Researcher: A lone phenylalanine sits among the lysines and arginines of this site on the ribonuclease P protein component from Hyphomicrobiales. The target's sequence is: MHRIVKRKDFLAAASGLRANSGPLLLQGRDRADETAPRIGLTVTKKHGNAVERNRIRRRLRAAVRDALPRAGKDGFDYVIVARRAALGTPFADLVKDIERGIARLHSGSRRPPRPAREQTARGPAHADGETLHDQ

The starting minibinder, our first template, is: SAREELLRLYRRFEEVHREFVDEFEKEGYDEERVNRLVDESYALAYRIIDLAERYLPESREHARKFLEDYLGRLAGLPSQ

Predicted complex (target, then binder):
């Protein structure tokens, strides 16, 4: 079973966050867990030969290492789709483009509404009142 | 048949993806059009996997690999 076509991945993409930034299109989805952010890279077969595609992937992977710790959020998956122009984009600009794109994802109007569960008064092990249905 | 429908979905997916690449590579691409093409690509990908899983189990691995070549892999970095 491949991860990119799991029901959760498609649901997140269909209703998820999206932002353009430089030569990049960023997509984001909430995994609803607390594990580290994950990233996927898309460089399609139509963008160039295998050498060029691998170069874009390597450059983006390196830029993600610099950008994701500052800009990424735990519990999120991010997918980056790159234009061929990313080949010629200076490395420092790729890092900024990723950071900016992630920031825009988290401030955009396409973000799904958060559930009203952010209140701490209803901790995971806490029942609301005397009922057990919350347990 | 289910196989004929799967082949039709593959063809449609490649058409939509080609339109996406053609638009996205423009200097001043239409963001709204790109978003619509991406949404359609994901909808088609879902249909391809669902059809293969329900009716053509022998095609599941091929369908998965076909989509990976276009949509990429969603995986965490080892150091992150």
């Amino acid at each position: 079973m491949h991860r990119i076509v799991k029901r959760k991945d498609f649901l997140a993409a269909a209703s998820g966050l999206r932002a353009n930034s430089g030569p990049l299109l960023l997509q984001g989805r909430d995994r609803a867990d607390e594990t580290a952010p994950r990233i996927g890279l898309t460089v399609t077969k139509k963008h160039g030969n295998a050498v060029e595609r691998n170069r874009i992937r390597r450059r983006l992977r390196a830029a993600v290492r610099d950008a994701l710790p500052r800009a990424g959020k735990d519990g999120f998956d991010y997918v980056i789709v790159a234009r061929r122009a990313a080949l010629g984009t200076p490395f420092a600009d790729l890092v900024k483009d990723i950071e900016r794109g992630i920031a825009r994802l988290h401030s955009g109007s396409r973000r799904p509404p958060r559930p009203a569960r952010e209140q701490t008064a209803r901790g995971p092990a806490h029942a609301d009142g005397e009922t057990l249905h919350d347990q | 048949s289910a196989r004929e429908e799967l082949l039709r979905l593959y063809r449609r997916f490649e058409e939509v993806h080609r339109e996406f690449v053609d638009e996205f590579e423009k200097e001043g691409y239409d963001e709204e059009r790109v978003n619509r093409l991406v949404d359609e690509s994901y909808a088609l990908a879902y249909r391809i996997i669902d059809l293969a899983e329900r009716y053509l189990p022998e095609s599941r691995e091929h369908a998965r690999k076909f989509l990976e070549d276009y949509l990429g892999r969603l995986a965490g970095l080892p150091s992150q």

Modeller: Every structure and binding outcome here is a computer prediction, with nothing measured. That phenylalanine is target F10.

Researcher: What does L71G do? This leucine in binder helix 3 hydrogen-bonds to target T42 through its backbone.

Modeller: It gives a predicted loss, with no reliable placement. Glycine keeps the backbone groups, but its flexibility may loosen the helix.

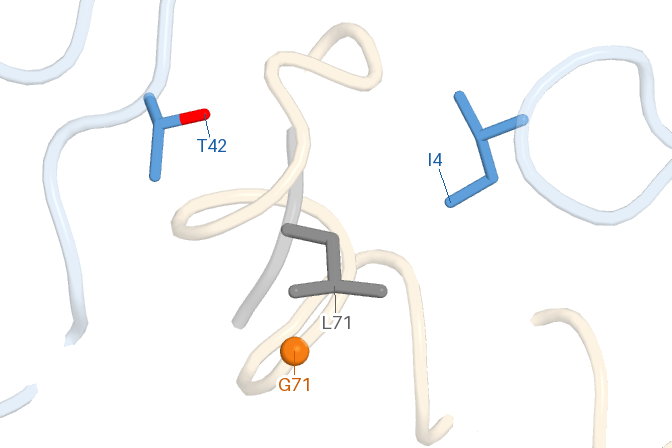
L71G overlaid on the template's pose near target I4 and T42, with old side chains gray, new ones orange and target residues blue. Throughout, dashed lines are the polar contacts of just the one model drawn; the text counts only contacts that most of the models share.

Researcher: And F24Y+R64I+Y70R? In helix 1, F24 rests against target L25, V81, A82 and R83. The other two, in helix 3, lack lasting contacts.

Modeller: Predicted affinity increases, so this becomes the template. Y24 hydrogen-bonds to the backbone of target P23, L25 and V81, I64 meets target V5, and R70 grazes target T42. The binder shifts, bringing its Y46, I49 and D50 against target R7. Tyrosine plausibly adds polar bonds while preserving ring packing, but no edit is isolated.

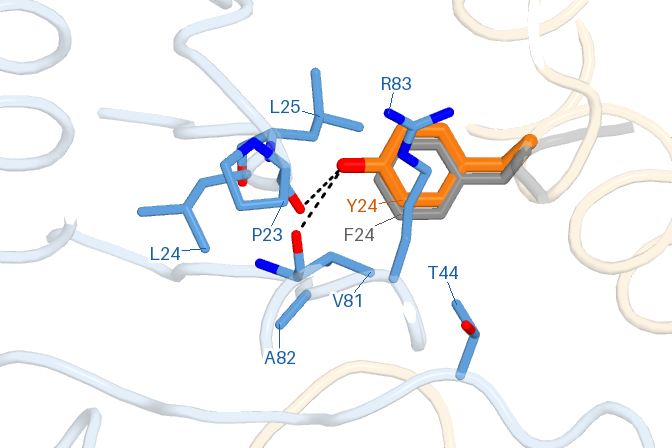
F24Y beside target P23, L25, V81 and R83.

Researcher: What about F20Y+E68Q? F20, in helix 1, lies against target L25 and V81, while E68, in helix 3, brushes target R3 and V5.

Modeller: The mutant ranks lower and has no dependable pose. A hydroxyl may be unwelcome on that hydrophobic patch, though either edit could be responsible.

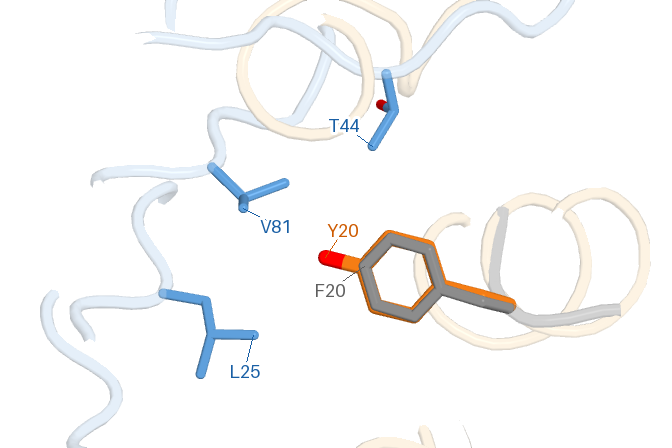
F20Y overlaid on the template's pose by target L25, T44 and V81.

Researcher: Then E68Q alone, changing just that lightly touching glutamate?

Modeller: Predicted affinity is essentially unchanged, and the template stays. Q68 holds no lasting contact, and binder L71 leaves target F10. That points to F20Y as the likelier cause of the previous loss.

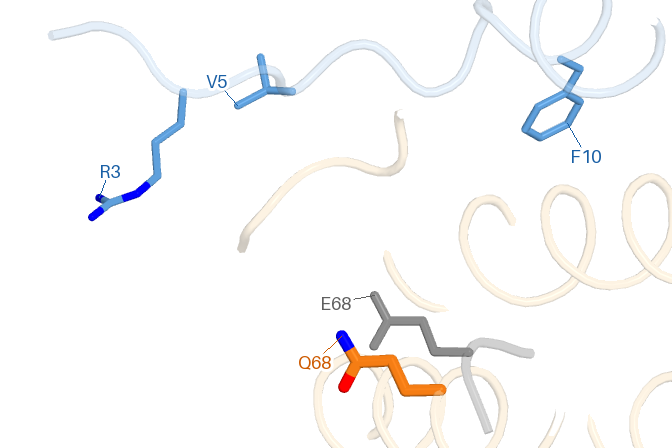
E68Q near target R3, V5 and F10.

Researcher: How does F20L+E25Y+L77V fare? Besides F20's packing, E25 in helix 1 hydrogen-bonds to target T44 and the R84 backbone, and loop residue L77 touches target L68.

Modeller: It is a large predicted loss, without a credible pose. Smaller hydrophobic side chains or the missing carboxylate could each contribute.

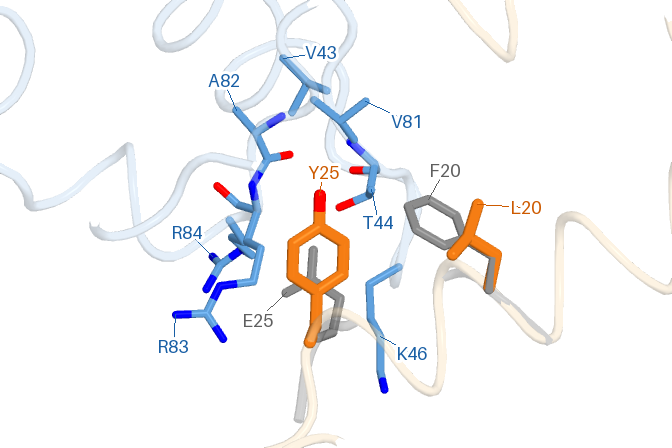
E25Y and F20L overlaid on the template's pose near target T44, V81, R83 and R84.

Researcher: And G76Q? This glycine in the binder's final loop only skims target M1, P37 and R38.

Modeller: The mutant is more likely to bind, by the model, and becomes the template. Q76 lies against target R38, perhaps supplying surface that glycine lacks. The pose also shifts, and binder I49 and D50 lose target R7.

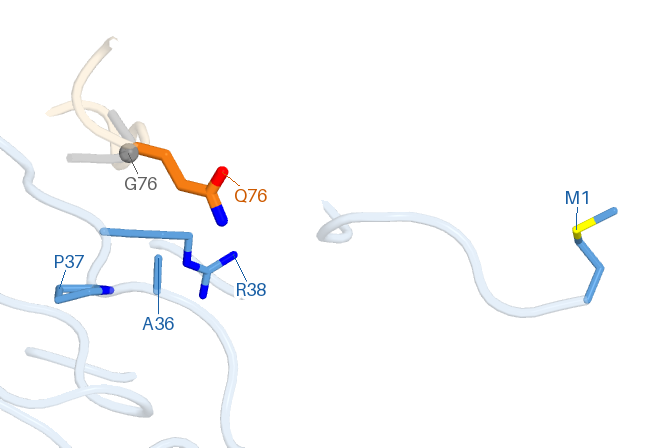
G76Q by target M1, P37 and R38.

Researcher: What of L74S in the same loop? The leucine touches target R38, I39 and D77.

Modeller: Predicted affinity decreases. S74 keeps only target D77. A polar hydroxyl may suit this spot poorly, though the contacts cannot establish that.

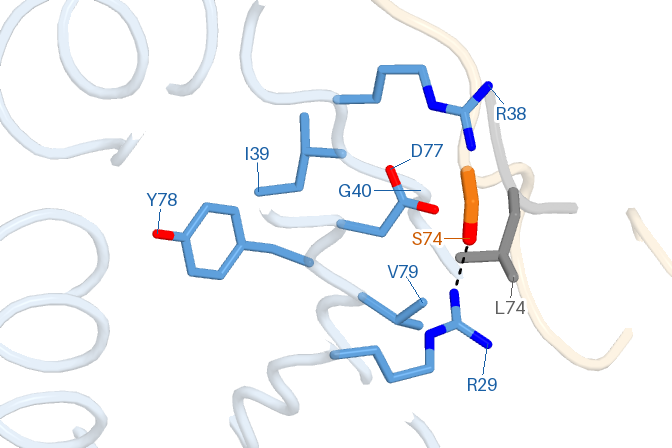
L74S near target R38, I39 and D77.

Researcher: And L74A+A75G? This replaces that leucine and its neighbour, whose backbone bonds to target I39.

Modeller: A predicted gain makes it the template. A74 also touches only target D77, so the lost leucine contacts alone hardly explain serine's result. G75 keeps the I39 bond. As the pose shifts, binder R60 bonds to the target V5 backbone and binder D69 to target T42, while binder Q76 and L77 lose packing. A smaller, more flexible loop may settle better, but neither edit earns separate credit.

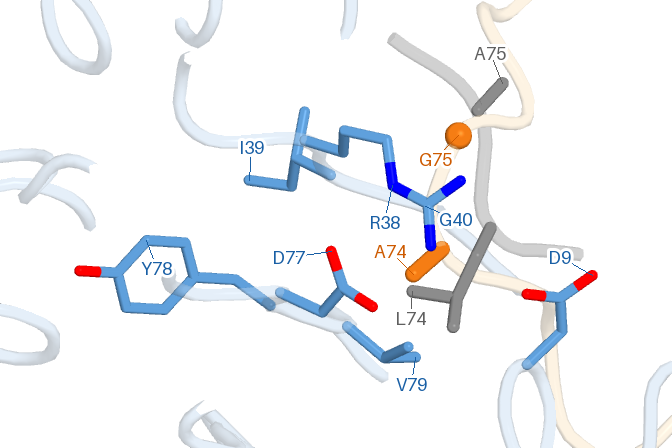
L74A and A75G beside target R38, I39 and D77.

Researcher: What happens with Y24E? The tyrosine covers target L25, T44, V81 and R83 and bonds to the target's backbone.

Modeller: Predicted affinity falls sharply, and no convincing pose emerges. Despite the nearby arginine, a carboxylate probably cannot replace a ring on this partly hydrophobic surface.

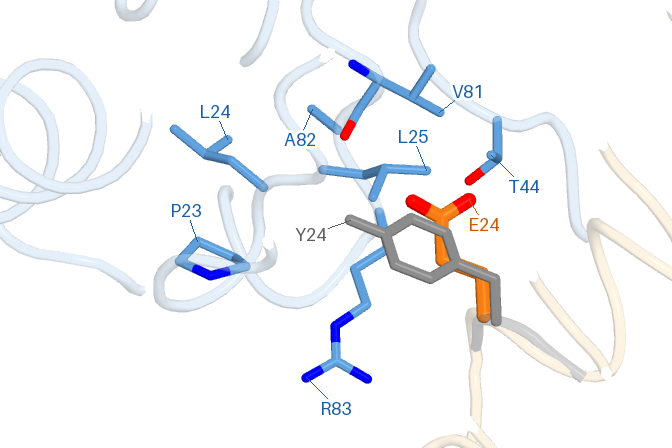
Y24E overlaid on the template's pose by target P23, L25, V81 and R83.

Researcher: And E25M+K26R+D39L? E25 bonds to target T44 and R84, the backbone of loop residue K26 to target R83, and D39 in helix 2 forms a salt bridge with target R18.

Modeller: This ranks far lower, with its placement unresolved. Removing two acids facing a basic target is a plausible cause, though the edits are confounded.

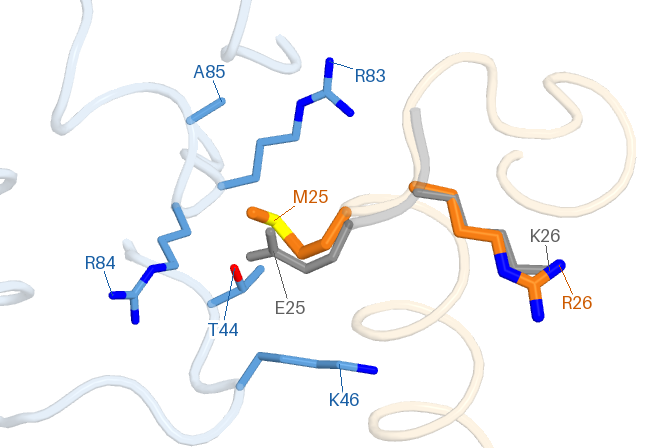
E25M and K26R overlaid on the template's pose near target T44, K46, R83 and R84.

Researcher: What about F20L alone, where the ring meets target L25 and V81?

Modeller: The mutant is much less likely to bind, by the model, and finds no trustworthy pose. Leucine is hydrophobic too, so the patch seems to need phenylalanine's shape.

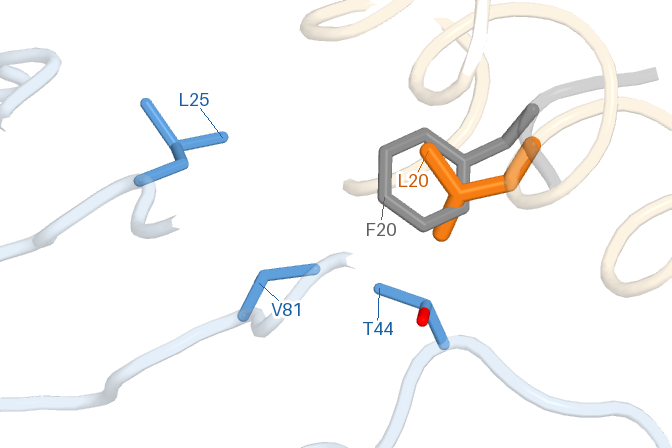
F20L beside target L25, T44 and V81.

Researcher: How about K26Q+R73Y? K26 has its backbone bond to target R83, and loop residue R73 touches target D9.

Modeller: The predicted loss is large. Q26 merely grazes R83, Y73 lies on target V5 and F10, and in the shifted pose binder G75 loses target I39. The missing backbone bonds may outweigh the new packing.

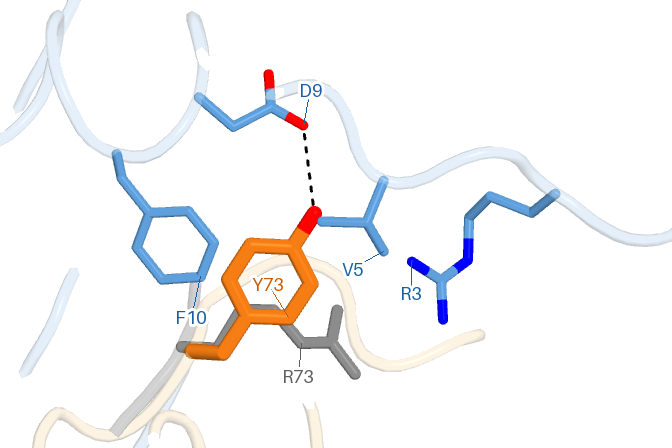
R73Y near target R3, V5, D9 and F10.

Researcher: And E31Q? This helix 2 glutamate hydrogen-bonds to target N20.

Modeller: It ranks higher and becomes the template. Q31 keeps that bond. Elsewhere, binder Y46 gains packing and a hydrogen bond with target F10, and binder Q76 meets target G40. The local contacts don't explain the improvement.

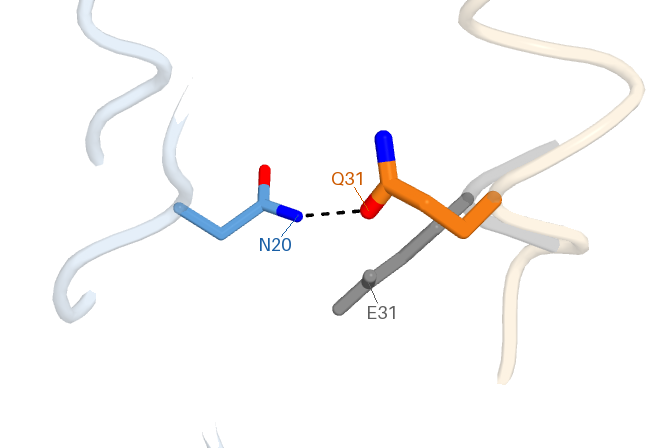
E31Q beside target N20.

Researcher: What does E25Q+R73L do? E25 still bonds to target T44 and R84 and touches K46. R73 lies across target V5, D9 and F10, near the like-charged R3.

Modeller: Predicted affinity drops steeply, leaving no reliable pose. Losing either charge could matter, since each sits beside an oppositely charged target residue.

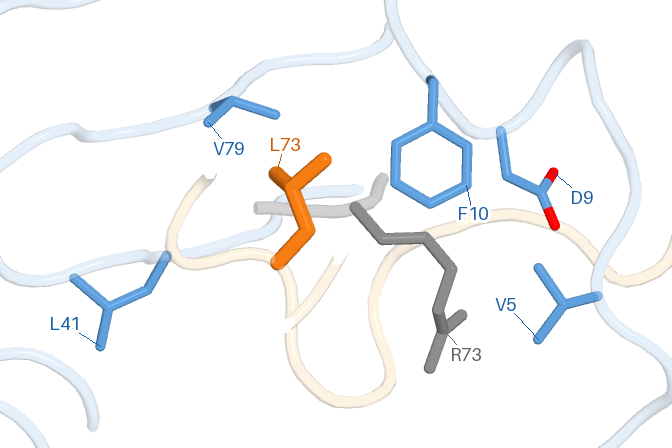
R73L overlaid on the template's pose by target V5, D9 and F10.

Researcher: And K26F, at the lysine whose backbone bonds to target R83?

Modeller: It brings a large predicted loss. The binder adopts a different pose, with F26 making no persistent contact. Lysine's side chain may help the loop sit properly, but a backbone bond alone doesn't explain this.

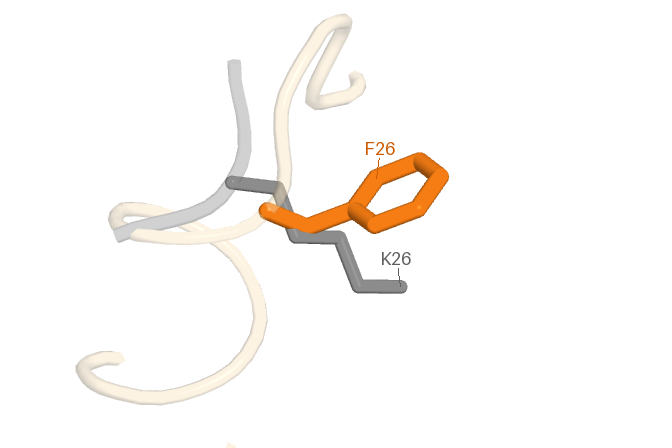
K26F with the old binder overlaid on the new pose, and no target residue close enough to draw.

Researcher: What about S79K? This serine near the binder's end bonds to the target P37 backbone.

Modeller: The ranking is about level, so the template stays. K79 has no stable contact, suggesting that bond is dispensable.

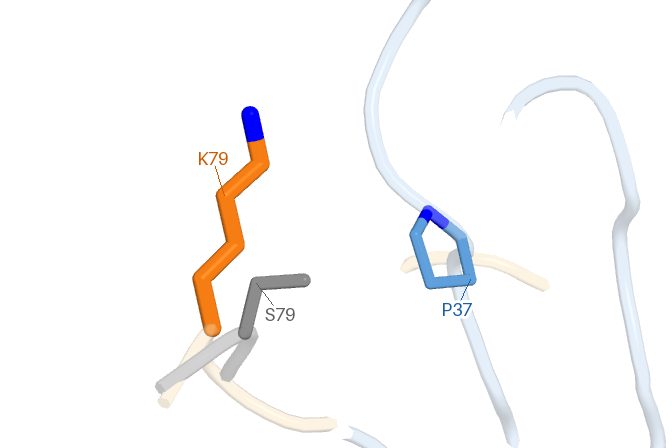
S79K near target P37.

Researcher: Which design is best overall?

Modeller: The template carrying F24Y+E31Q+R64I+Y70R+L74A+A75G+G76Q ranks far higher than the start, with a confidently predicted interface: SAREELLRLYRRFEEVHREFVDEYEKEGYDQERVNRLVDESYALAYRIIDLAERYLPESREHAIKFLEDRLGRAGQLPSQ

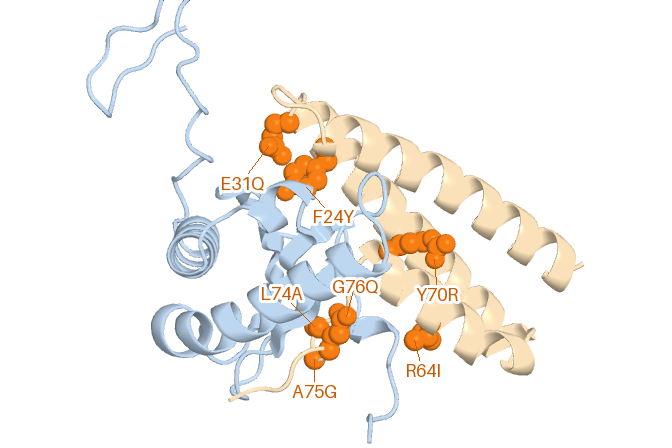
The final complex, with the target pale blue, the binder pale orange and side chains that differ from the start as orange spheres.

Researcher: So what does this target want?

Modeller: The predictions favor aromatic rings on target L25 and V81: phenylalanine at binder position 20, and tyrosine at 24, which also bonds to the target's backbone. Target F10 is surrounded by binder Y42, Y46, I49, I64, L67 and L71. Binder acids D22, D39, D50 and D69 pair with target K46, R18, R7 and K45, though their individual worth is untested.

The final loop runs along target I39 through backbone bonds, with small residues favored together at 74 and 75. Glutamine is preferred at 31 and 76, while 68 and 79 each tolerate the substitution tried.

In the binder, the predictions argue against leucine and probably tyrosine at 20, glutamate at 24, phenylalanine at 26, glycine at 71 and serine at 74. Binder E25 and R73 are best kept too, although they change only alongside other edits.